# Nanobody variants against a Listeria DUF4440 domain-containing protein

The target is a DUF4440 domain-containing protein from Listeria.

Target sequence: MELTKENFQKLDQIHLSFENRHSMKEIIAILSDSYIEITQNGVIKDFSYYKSLKDLGDNTLEIIDYDIKILDETKVLSYYRLKNTSENSYTMRSNIWILENGSWKLTFHQGTKIV

Starting nanobody, numbered sequentially along the chain: QVQLVESGGGVVQPGRSLRLSCAASGFLLKLHDVGWYRQAPGKQRELVASISMFGDTINYADSVKGRFTISRDNSKNTMYLQMNSLKPEDTAVYYCATLAKLRGGRIRAIHWGQGTQVTVSS

Structure prediction before any mutation:
């Protein structure tokens, strides 16, 4: 996989798609065991929290203004605006992707409210 | 457990076709770059075909270009190698593998199948 905006936007779409958010299988498959998240409300969550969930709710999410920063050949920062079309609201998102045992894994996520 | 299992090898005459399959279990193949290697007797393994995670980049060795086609079916967690116009030089054990792109653009196999024999003889 080439390290491009298009490819990493496809990776970030995996955890944002409505279908995957209701089955969780593919979302769990892309999380690193060391995954840490800071929610838009400042709450820290980890891999074990998401492993216990059955779904992520009914929100419809759309990526806007997506970009990446290549940190090195095995580490990429992605950042984008996320629209919740169900609520007509926006947040900023940042993710760190790592290449781990031949597949790209999400190791860090932070959401930020847009005021 | 991560496991790759090849099938579809056999003995065929020159000019004939074979289709190899590689079934993955214990992981989602769609989340990996994947490829086919081959090893002829007394030679090193060589990468003959690769396809990127999203299918946007496909590469072939010069010796098989135009004759071999790599593909994947994510719904079956399986990848394929269609081998047309087979030659005696294509005789080898064929291996499927997951791939990682390393520093400097080098490709390394991470997980291997056990291999399937392809013999092309008259």
């Amino acid at each position: 996989m080439e390290l491009t905006k298009e490819n990493f936007q496809k990776l970030d779409q995996i955890h944002l798609s409505f279908e995957n958010r209701h089955s969780m299988k593919e979302i769990i498959a892309i999380l690193s065991d060391s995954y840490i998240e800071i929610t838009q409300n400042g709450v820290i969550k980890d891999f074990s929290y998401y492993k216990s969930l059955k779904d992520l709710g009914d929100n419809t999410l759309e990526i806007i203004d997506y970009d990446i920063k290549i940190l090195d050949e095995t580490k990429v920062l992605s950042y984008y605006r996320l629209k919740n079309t169900s609520e007509n609201s926006y947040t900023m998102r940042s993710n760190i992707w790592i290449l781990e045992n031949g597949s790209w894994k999400l190791t860090f996520h932070q959401g930020t409210k847009i005021v | 457990q991560v496991q790759l299992v090849e099938s579809g090898g056999g003995v065929v005459q020159p000019g004939r076709s074979l289709r190899l399959s590689c079934a993955a279990s214990g992981f989602l193949l769609k989340l990996h770059d994947v490829g086919w290697y081959r090893q002829a007797p007394g030679k090193q393994r060589e990468l003959v075909a690769s396809i990127s995670m999203f299918g946007d980049t496909i590469n072939y060795a010069d010796s098989v270009k135009g004759r071999f086609t790599i593909s994947r079916d994510n719904s079956k967690n399986t990848m394929y190698l269609q081998m047309n116009s087979l030659k005696p030089e294509d005789t080898a054990v064929y291996y499927c593998a997951t791939l990682a792109k390393l520093r400097g653009g080098r490709i390394r196999a991470i997980h291997w199948g056990q291999g399937t024999q392809v013999t092309v003889s008259s």

All structures here, and all verdicts on whether an edit helps, hurts or leaves binding alone, are computed rather than measured.

## Round 1: L28T

L28T, in CDR1, scores below the starting design, which remains the reference. The original leucine rests against target E26, while the threonine variant cannot be placed reliably on the target. Threonine is shorter and more polar, so it probably covers the nonpolar stem of the glutamate less well.

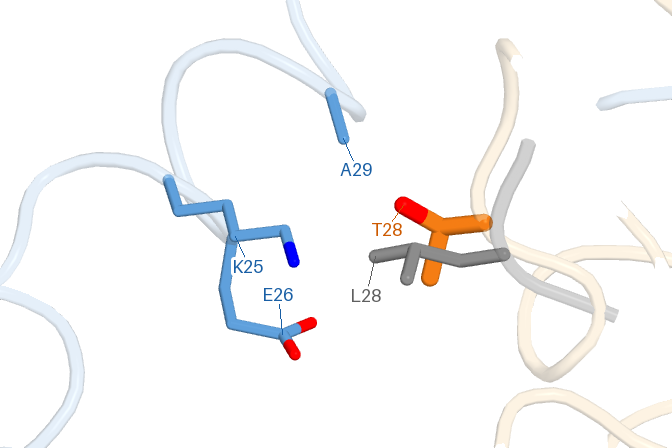
L28T beside target K25, E26 and A29, with the old side chain in gray, the new one in orange and target residues in blue. Throughout, dashed lines are the polar contacts of just the one model drawn; the text goes by what most predictions agree on, which may be fewer bonds.

## Round 2: F54T

The CDR2 edit F54T is predicted to weaken binding greatly and is dropped. In the reference, the phenylalanine lies against target M1 and the helical residues N7, K10 and L11. The variant has no dependable pose, but a small polar side chain seems unlikely to cover the surface that the ring spans.

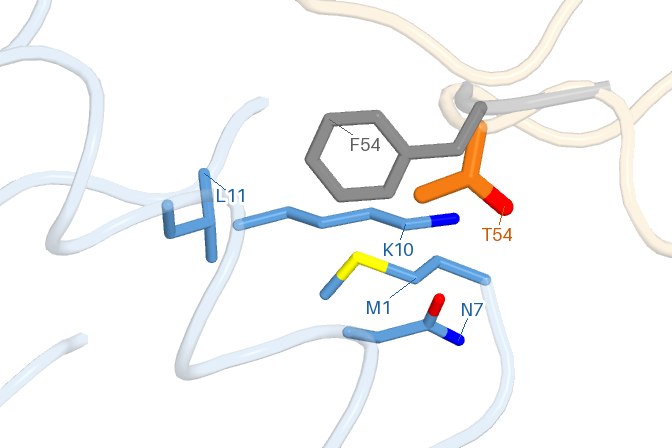
F54T laid onto the earlier design's pose, with target M1, N7, K10 and L11.

## Round 3: F54V

F54V is far inferior by the score, so phenylalanine stays. Valine keeps the position hydrophobic, yet no trustworthy arrangement emerges to replace the ring's contacts with target M1, N7, K10 and L11. Taken with the threonine result, this suggests that the site needs size and shape as well as nonpolar character.

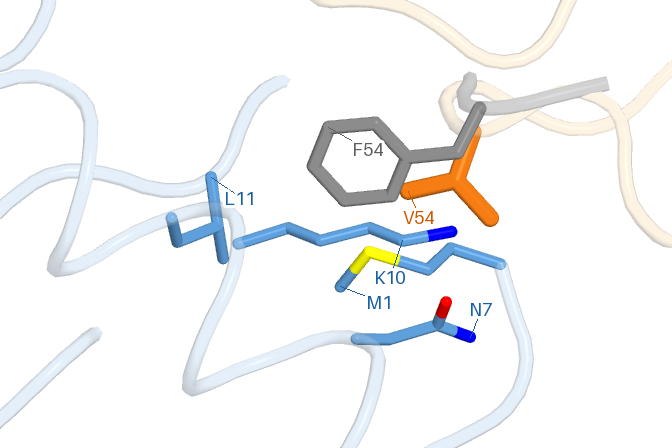
F54V superimposed on the earlier design's pose, among target M1, N7, K10 and L11.

## Round 4: K101F

With K101F, in CDR3, the design scores about level with the reference, and the edit is not kept. The lysine's salt bridge to target E2 gives way to phenylalanine packing against target M1. Elsewhere, binder R106 gains a salt bridge to target E73, and binder I110 meets target G102. The gains and the loss appear to cancel.

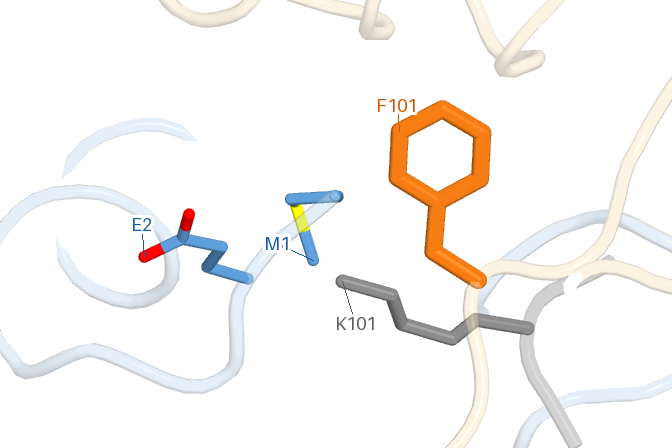
K101F with target M1 and E2.

## Round 5: K30I

The modelled interface deteriorates with K30I, and the reference stands. This CDR1 lysine both lies along target E26 and forms a salt bridge with it. Isoleucine has no charge and less reach, which plausibly explains the decline, although the variant's placement is too uncertain to show its contacts.

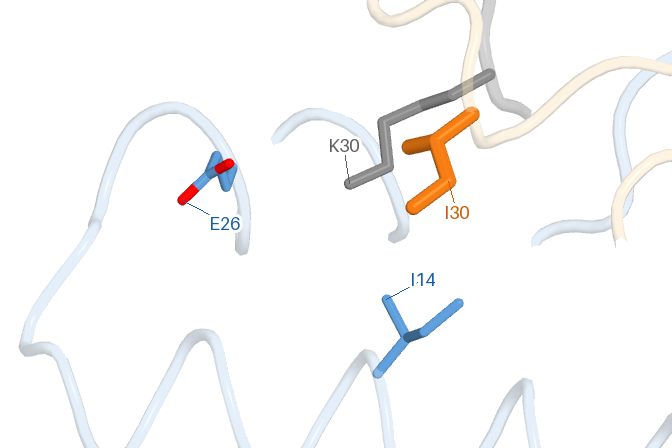
K30I near target I14 and E26.

## Round 6: R103Q

R103Q, in CDR3, leaves predicted binding essentially unchanged and is not adopted. The arginine sits against target E73 and hydrogen-bonds to it through the binder backbone. Glutamine keeps the packing without that bond. Neither the bond nor the positive charge seems to contribute much here, despite the acidic neighbor.

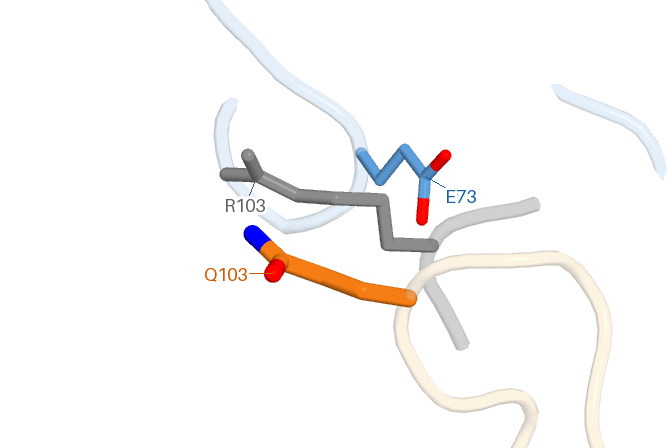
R103Q next to target E73.

## Round 7: F54Y

F54Y scores far below the reference and is discarded. Tyrosine adds only a hydroxyl to the ring that contacts target M1, N7, K10 and L11, yet the variant has no well-defined binding mode. The site may lack room for the extra oxygen, or may bury it without a hydrogen-bond partner.

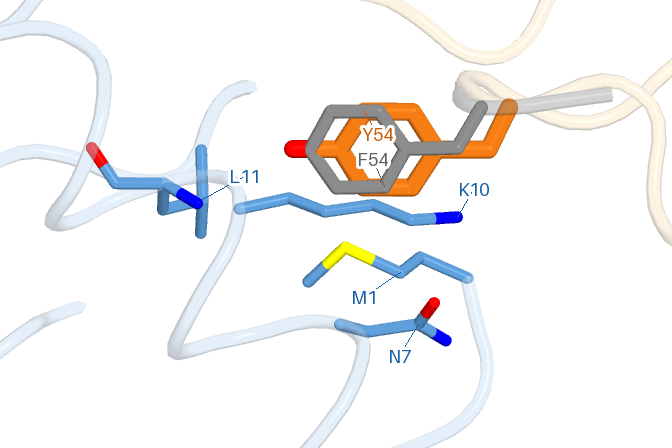
F54Y among target M1, N7, K10 and L11.

## Round 8: R103L

R103L is predicted to strengthen binding, and this variant becomes the reference. Leucine keeps both of the arginine's interactions with target E73, the packing and the hydrogen bond from the binder backbone, so the contacts do not explain the gain. Possibly a compact nonpolar side chain settles here at less cost than the more flexible, polar arginine or glutamine.

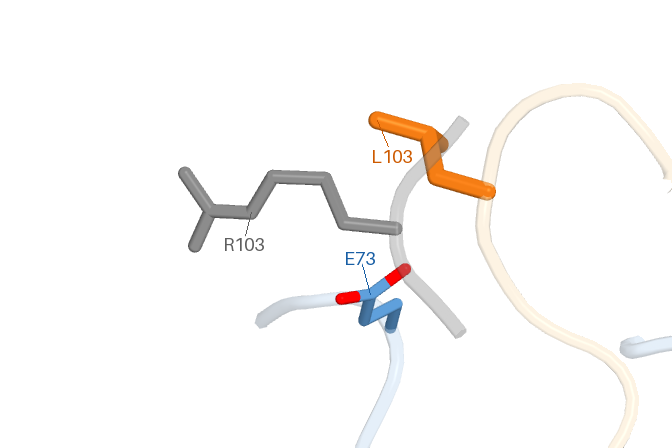
R103L next to target E73.

## Round 9: F54Y

On the reference carrying R103L, F54Y is again far inferior by the score and is rejected. Phenylalanine still touches target M1, N7, K10 and L11, whereas the tyrosine variant cannot be positioned with any certainty. The change in CDR3 has evidently not made this CDR2 site more tolerant of a hydroxyl.

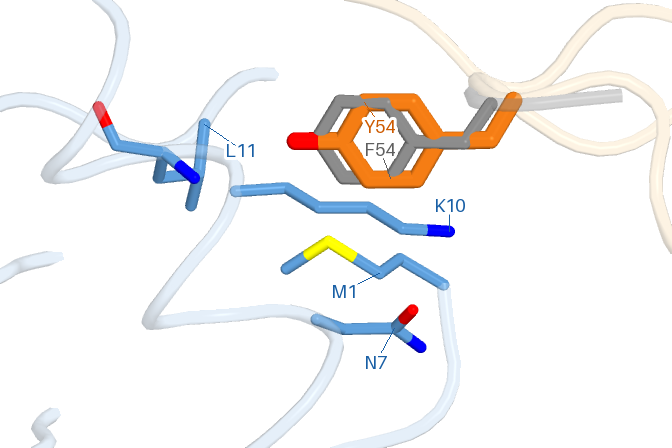
F54Y with the surrounding target residues M1, N7, K10 and L11.

## Round 10: L28I

L28I scores below the reference, so leucine is retained. In the current model that leucine contacts both E26 and A29 on a target helix, and the isoleucine variant yields no reliable pose. The two side chains are equal in size and similarly hydrophobic, which points to shape: isoleucine, like threonine, branches right next to the backbone.

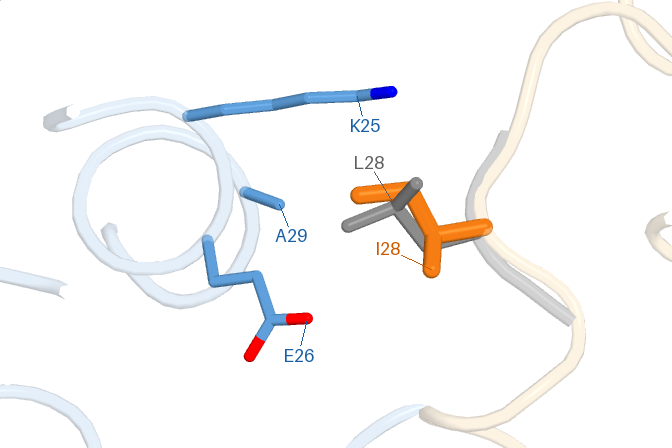
L28I beside target K25, E26 and A29.

## Round 11: I58T

The modelled interface holds steady with I58T, in CDR2, and the reference does not change. Neither isoleucine nor threonine makes a lasting contact with the target. A swap from nonpolar to polar is presumably tolerated because this position contributes little to the binding surface.

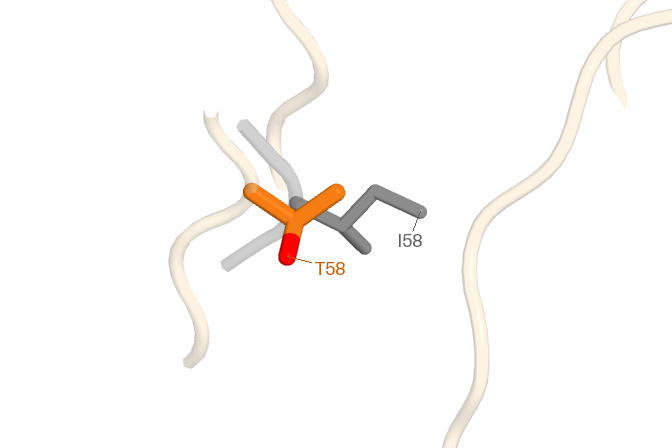
I58T, with no target residue near enough to be drawn.

## Round 12: D33S

D33S is predicted to weaken binding sharply and is set aside. The CDR1 aspartate hydrogen-bonds to the backbone of target M1 and also presses against that residue. With serine, the binder's placement becomes uncertain. Serine can form hydrogen bonds too, but it may be too short, or a poor substitute for a charged acceptor.

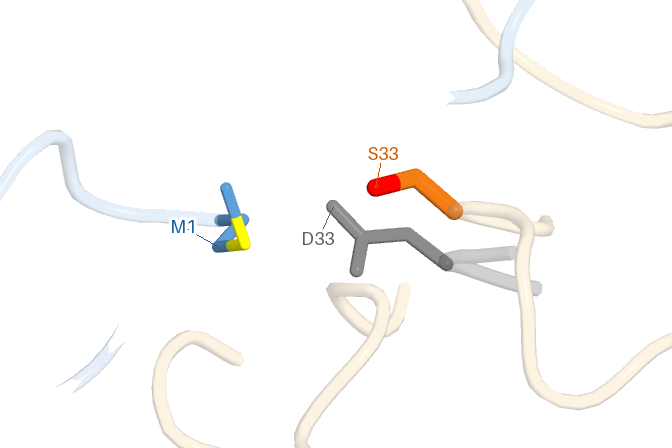
D33S with target M1.

## Round 13: K101T

K101T is superior by the score and joins R103L in the reference. The lysine's packing and salt bridge with target E2 disappear, while threonine nestles against target M1 and hydrogen-bonds to its backbone. Nearby, binder L103 gains contact with target L3 and loses its backbone hydrogen bond to target E73.

Phenylalanine at this position also reaches target M1, without a net benefit, so threonine's small size or its hydroxyl may make the difference. That comparison is imperfect, because the phenylalanine variant lacks R103L.

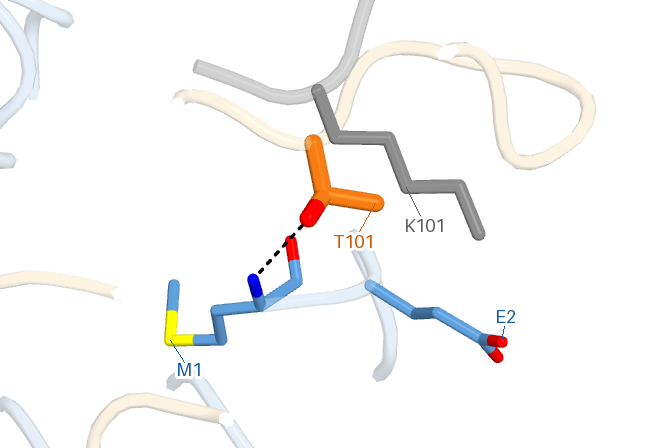
K101T with target M1 and E2.

## Round 14: L103Y

With L103Y the modelled interface deteriorates, and leucine stays. Leucine touches both L3 and E73 of the target, but tyrosine keeps only E73. The larger, more rigid ring apparently cannot reproduce the leucine-to-leucine contact, which fits a preference for a medium-sized aliphatic side chain here.

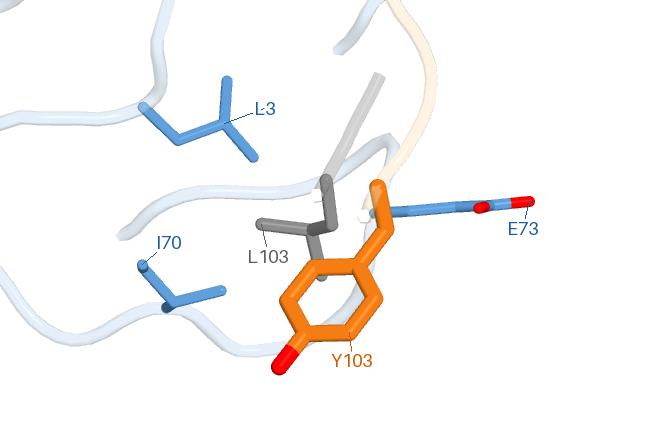
L103Y near target L3, I70 and E73.

## Round 15: D33S

D33S, now made alongside K101T and R103L, scores far below the reference and is not carried forward. The aspartate still contacts target M1 and bonds to its backbone, and the serine variant again lacks a convincing pose. Although binder T101 also engages that backbone in the reference, it does not seem able to stand in for the aspartate.

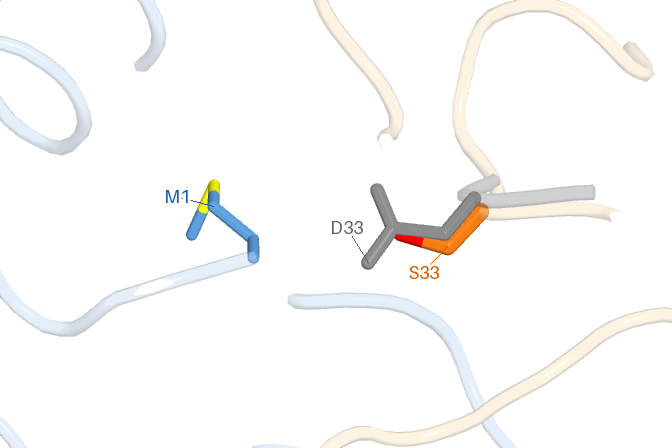
D33S beside target M1.

## Round 16: L31I

The CDR1 edit L31I is inferior by the score, leaving the reference as it is. Leucine lies against target A29 and I30, both helical. Isoleucine keeps A29 but exchanges I30 for target S103. Moving the branch point thus trades a hydrophobic partner for a small polar one, probably a poorer match.

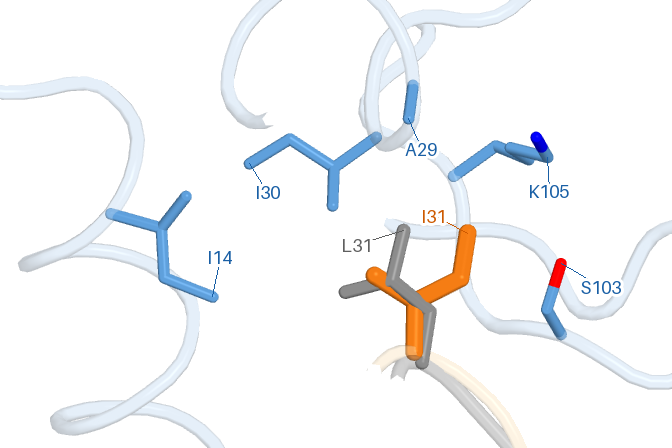
L31I among target I14, A29, I30, S103 and K105.

## Round 17: L102T

L102T, in CDR3, is predicted to weaken binding and is dropped. Leucine only grazes target E73 and L99, and threonine just brushes E73. The larger changes are elsewhere: binder T101 loses its hydrogen bond and packing with target M1, and binder R106 loses the salt bridge to target E73 that it has in the reference. Binder D56 gains a hydrogen bond to target N7, evidently too little to compensate. The leucine may help hold CDR3 in shape for its neighbors.

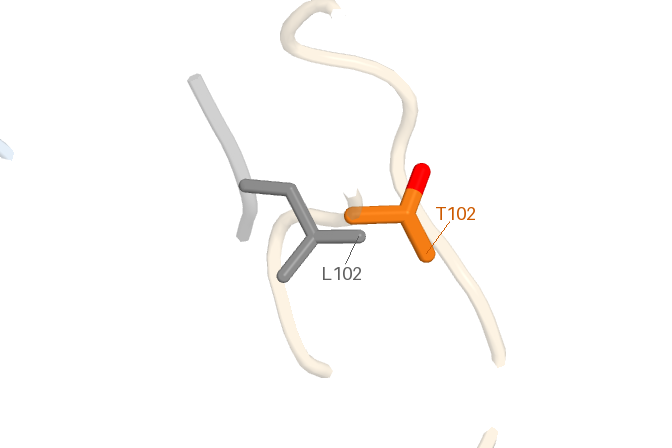
L102T with the old binder laid onto the new pose and no target residue close enough to be drawn.

## Round 18: L28I

Tried with K101T present, L28I once more scores below the reference and is not kept. This time the variant's contacts can be read: isoleucine touches target K25, whereas leucine touches target E26 and A29. The shift supports the idea that branching next to the backbone suits this stretch of helix poorly.

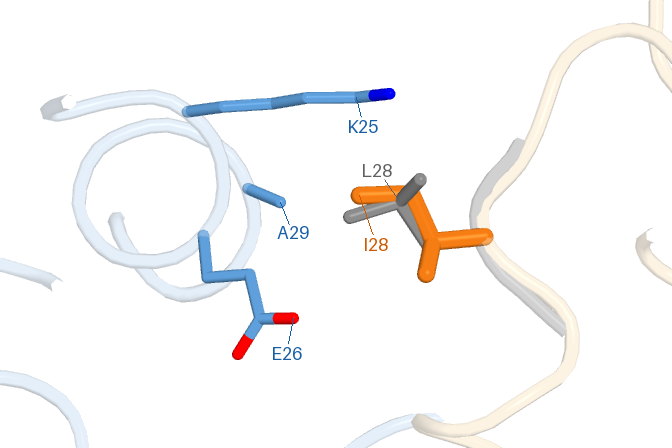
L28I with target K25, E26 and A29.

## Round 19: H32Y

The modelled interface improves with H32Y, and this CDR1 edit enters the reference. Histidine lies against target G102 and S103 and hydrogen-bonds to the G102 backbone. Tyrosine keeps both packing contacts without the bond, and binder M53 picks up contact with target M1. A broader ring, or a small adjustment in how the binder sits, may outweigh the lost hydrogen bond.

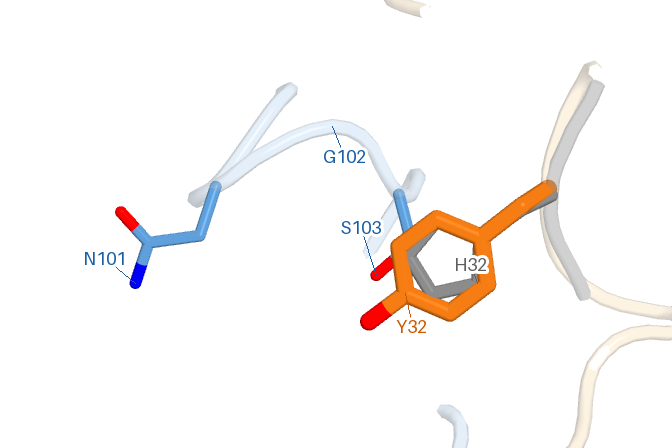
H32Y beside target N101, G102 and S103.

## The resulting design

The best design of the series is H32Y/K101T/R103L. It scores far above the start, and its interface is predicted with moderate confidence.

Final sequence: QVQLVESGGGVVQPGRSLRLSCAASGFLLKLYDVGWYRQAPGKQRELVASISMFGDTINYADSVKGRFTISRDNSKNTMYLQMNSLKPEDTAVYYCATLATLLGGRIRAIHWGQGTQVTVSS

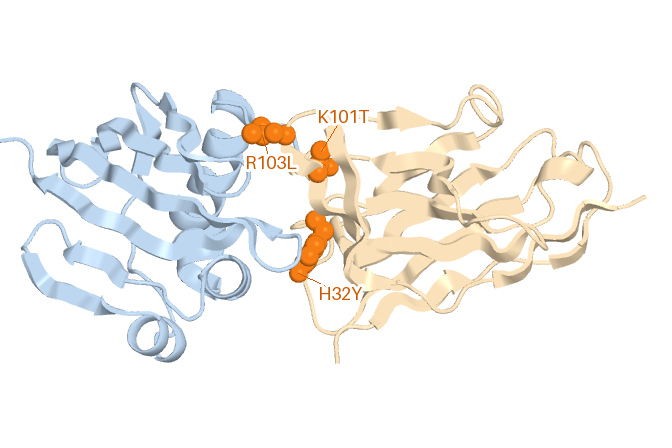
The whole final complex, with the target in pale blue, the binder in pale orange and the side chains that differ from the start as orange spheres.

## What this target wants from a binder

The predictions most strongly favor keeping binder F54 and D33, both of which engage the target's N-terminal region. Position 54 calls for phenylalanine against target M1, N7, K10 and L11, and position 33 for aspartate at the target's M1 backbone. Every replacement tried at either site carries a large predicted cost.

Along the target helix bearing E26, A29 and I30, the models prefer leucines at binder positions 28 and 31, with a lysine at 30 for the salt bridge. At binder position 32 they favor tyrosine over histidine against target G102 and S103.

In CDR3, the preferred residues are threonine at 101, leucine at 102, perhaps as loop support, and leucine at 103 against target L3 and E73. The threonine's contact with target M1 is not among those of the final model, so its role is less certain. Binder M53, R106 and I110 also contribute contacts, but no edit tests them.

The predictions argue against shrinking or hydroxylating binder F54, shortening D33, replacing K30 with isoleucine, putting tyrosine at 103, or substituting beta-branched residues for the leucines at 28, 31 and 102. Even conservative-looking swaps such as leucine to isoleucine are expected to cost binding on this surface.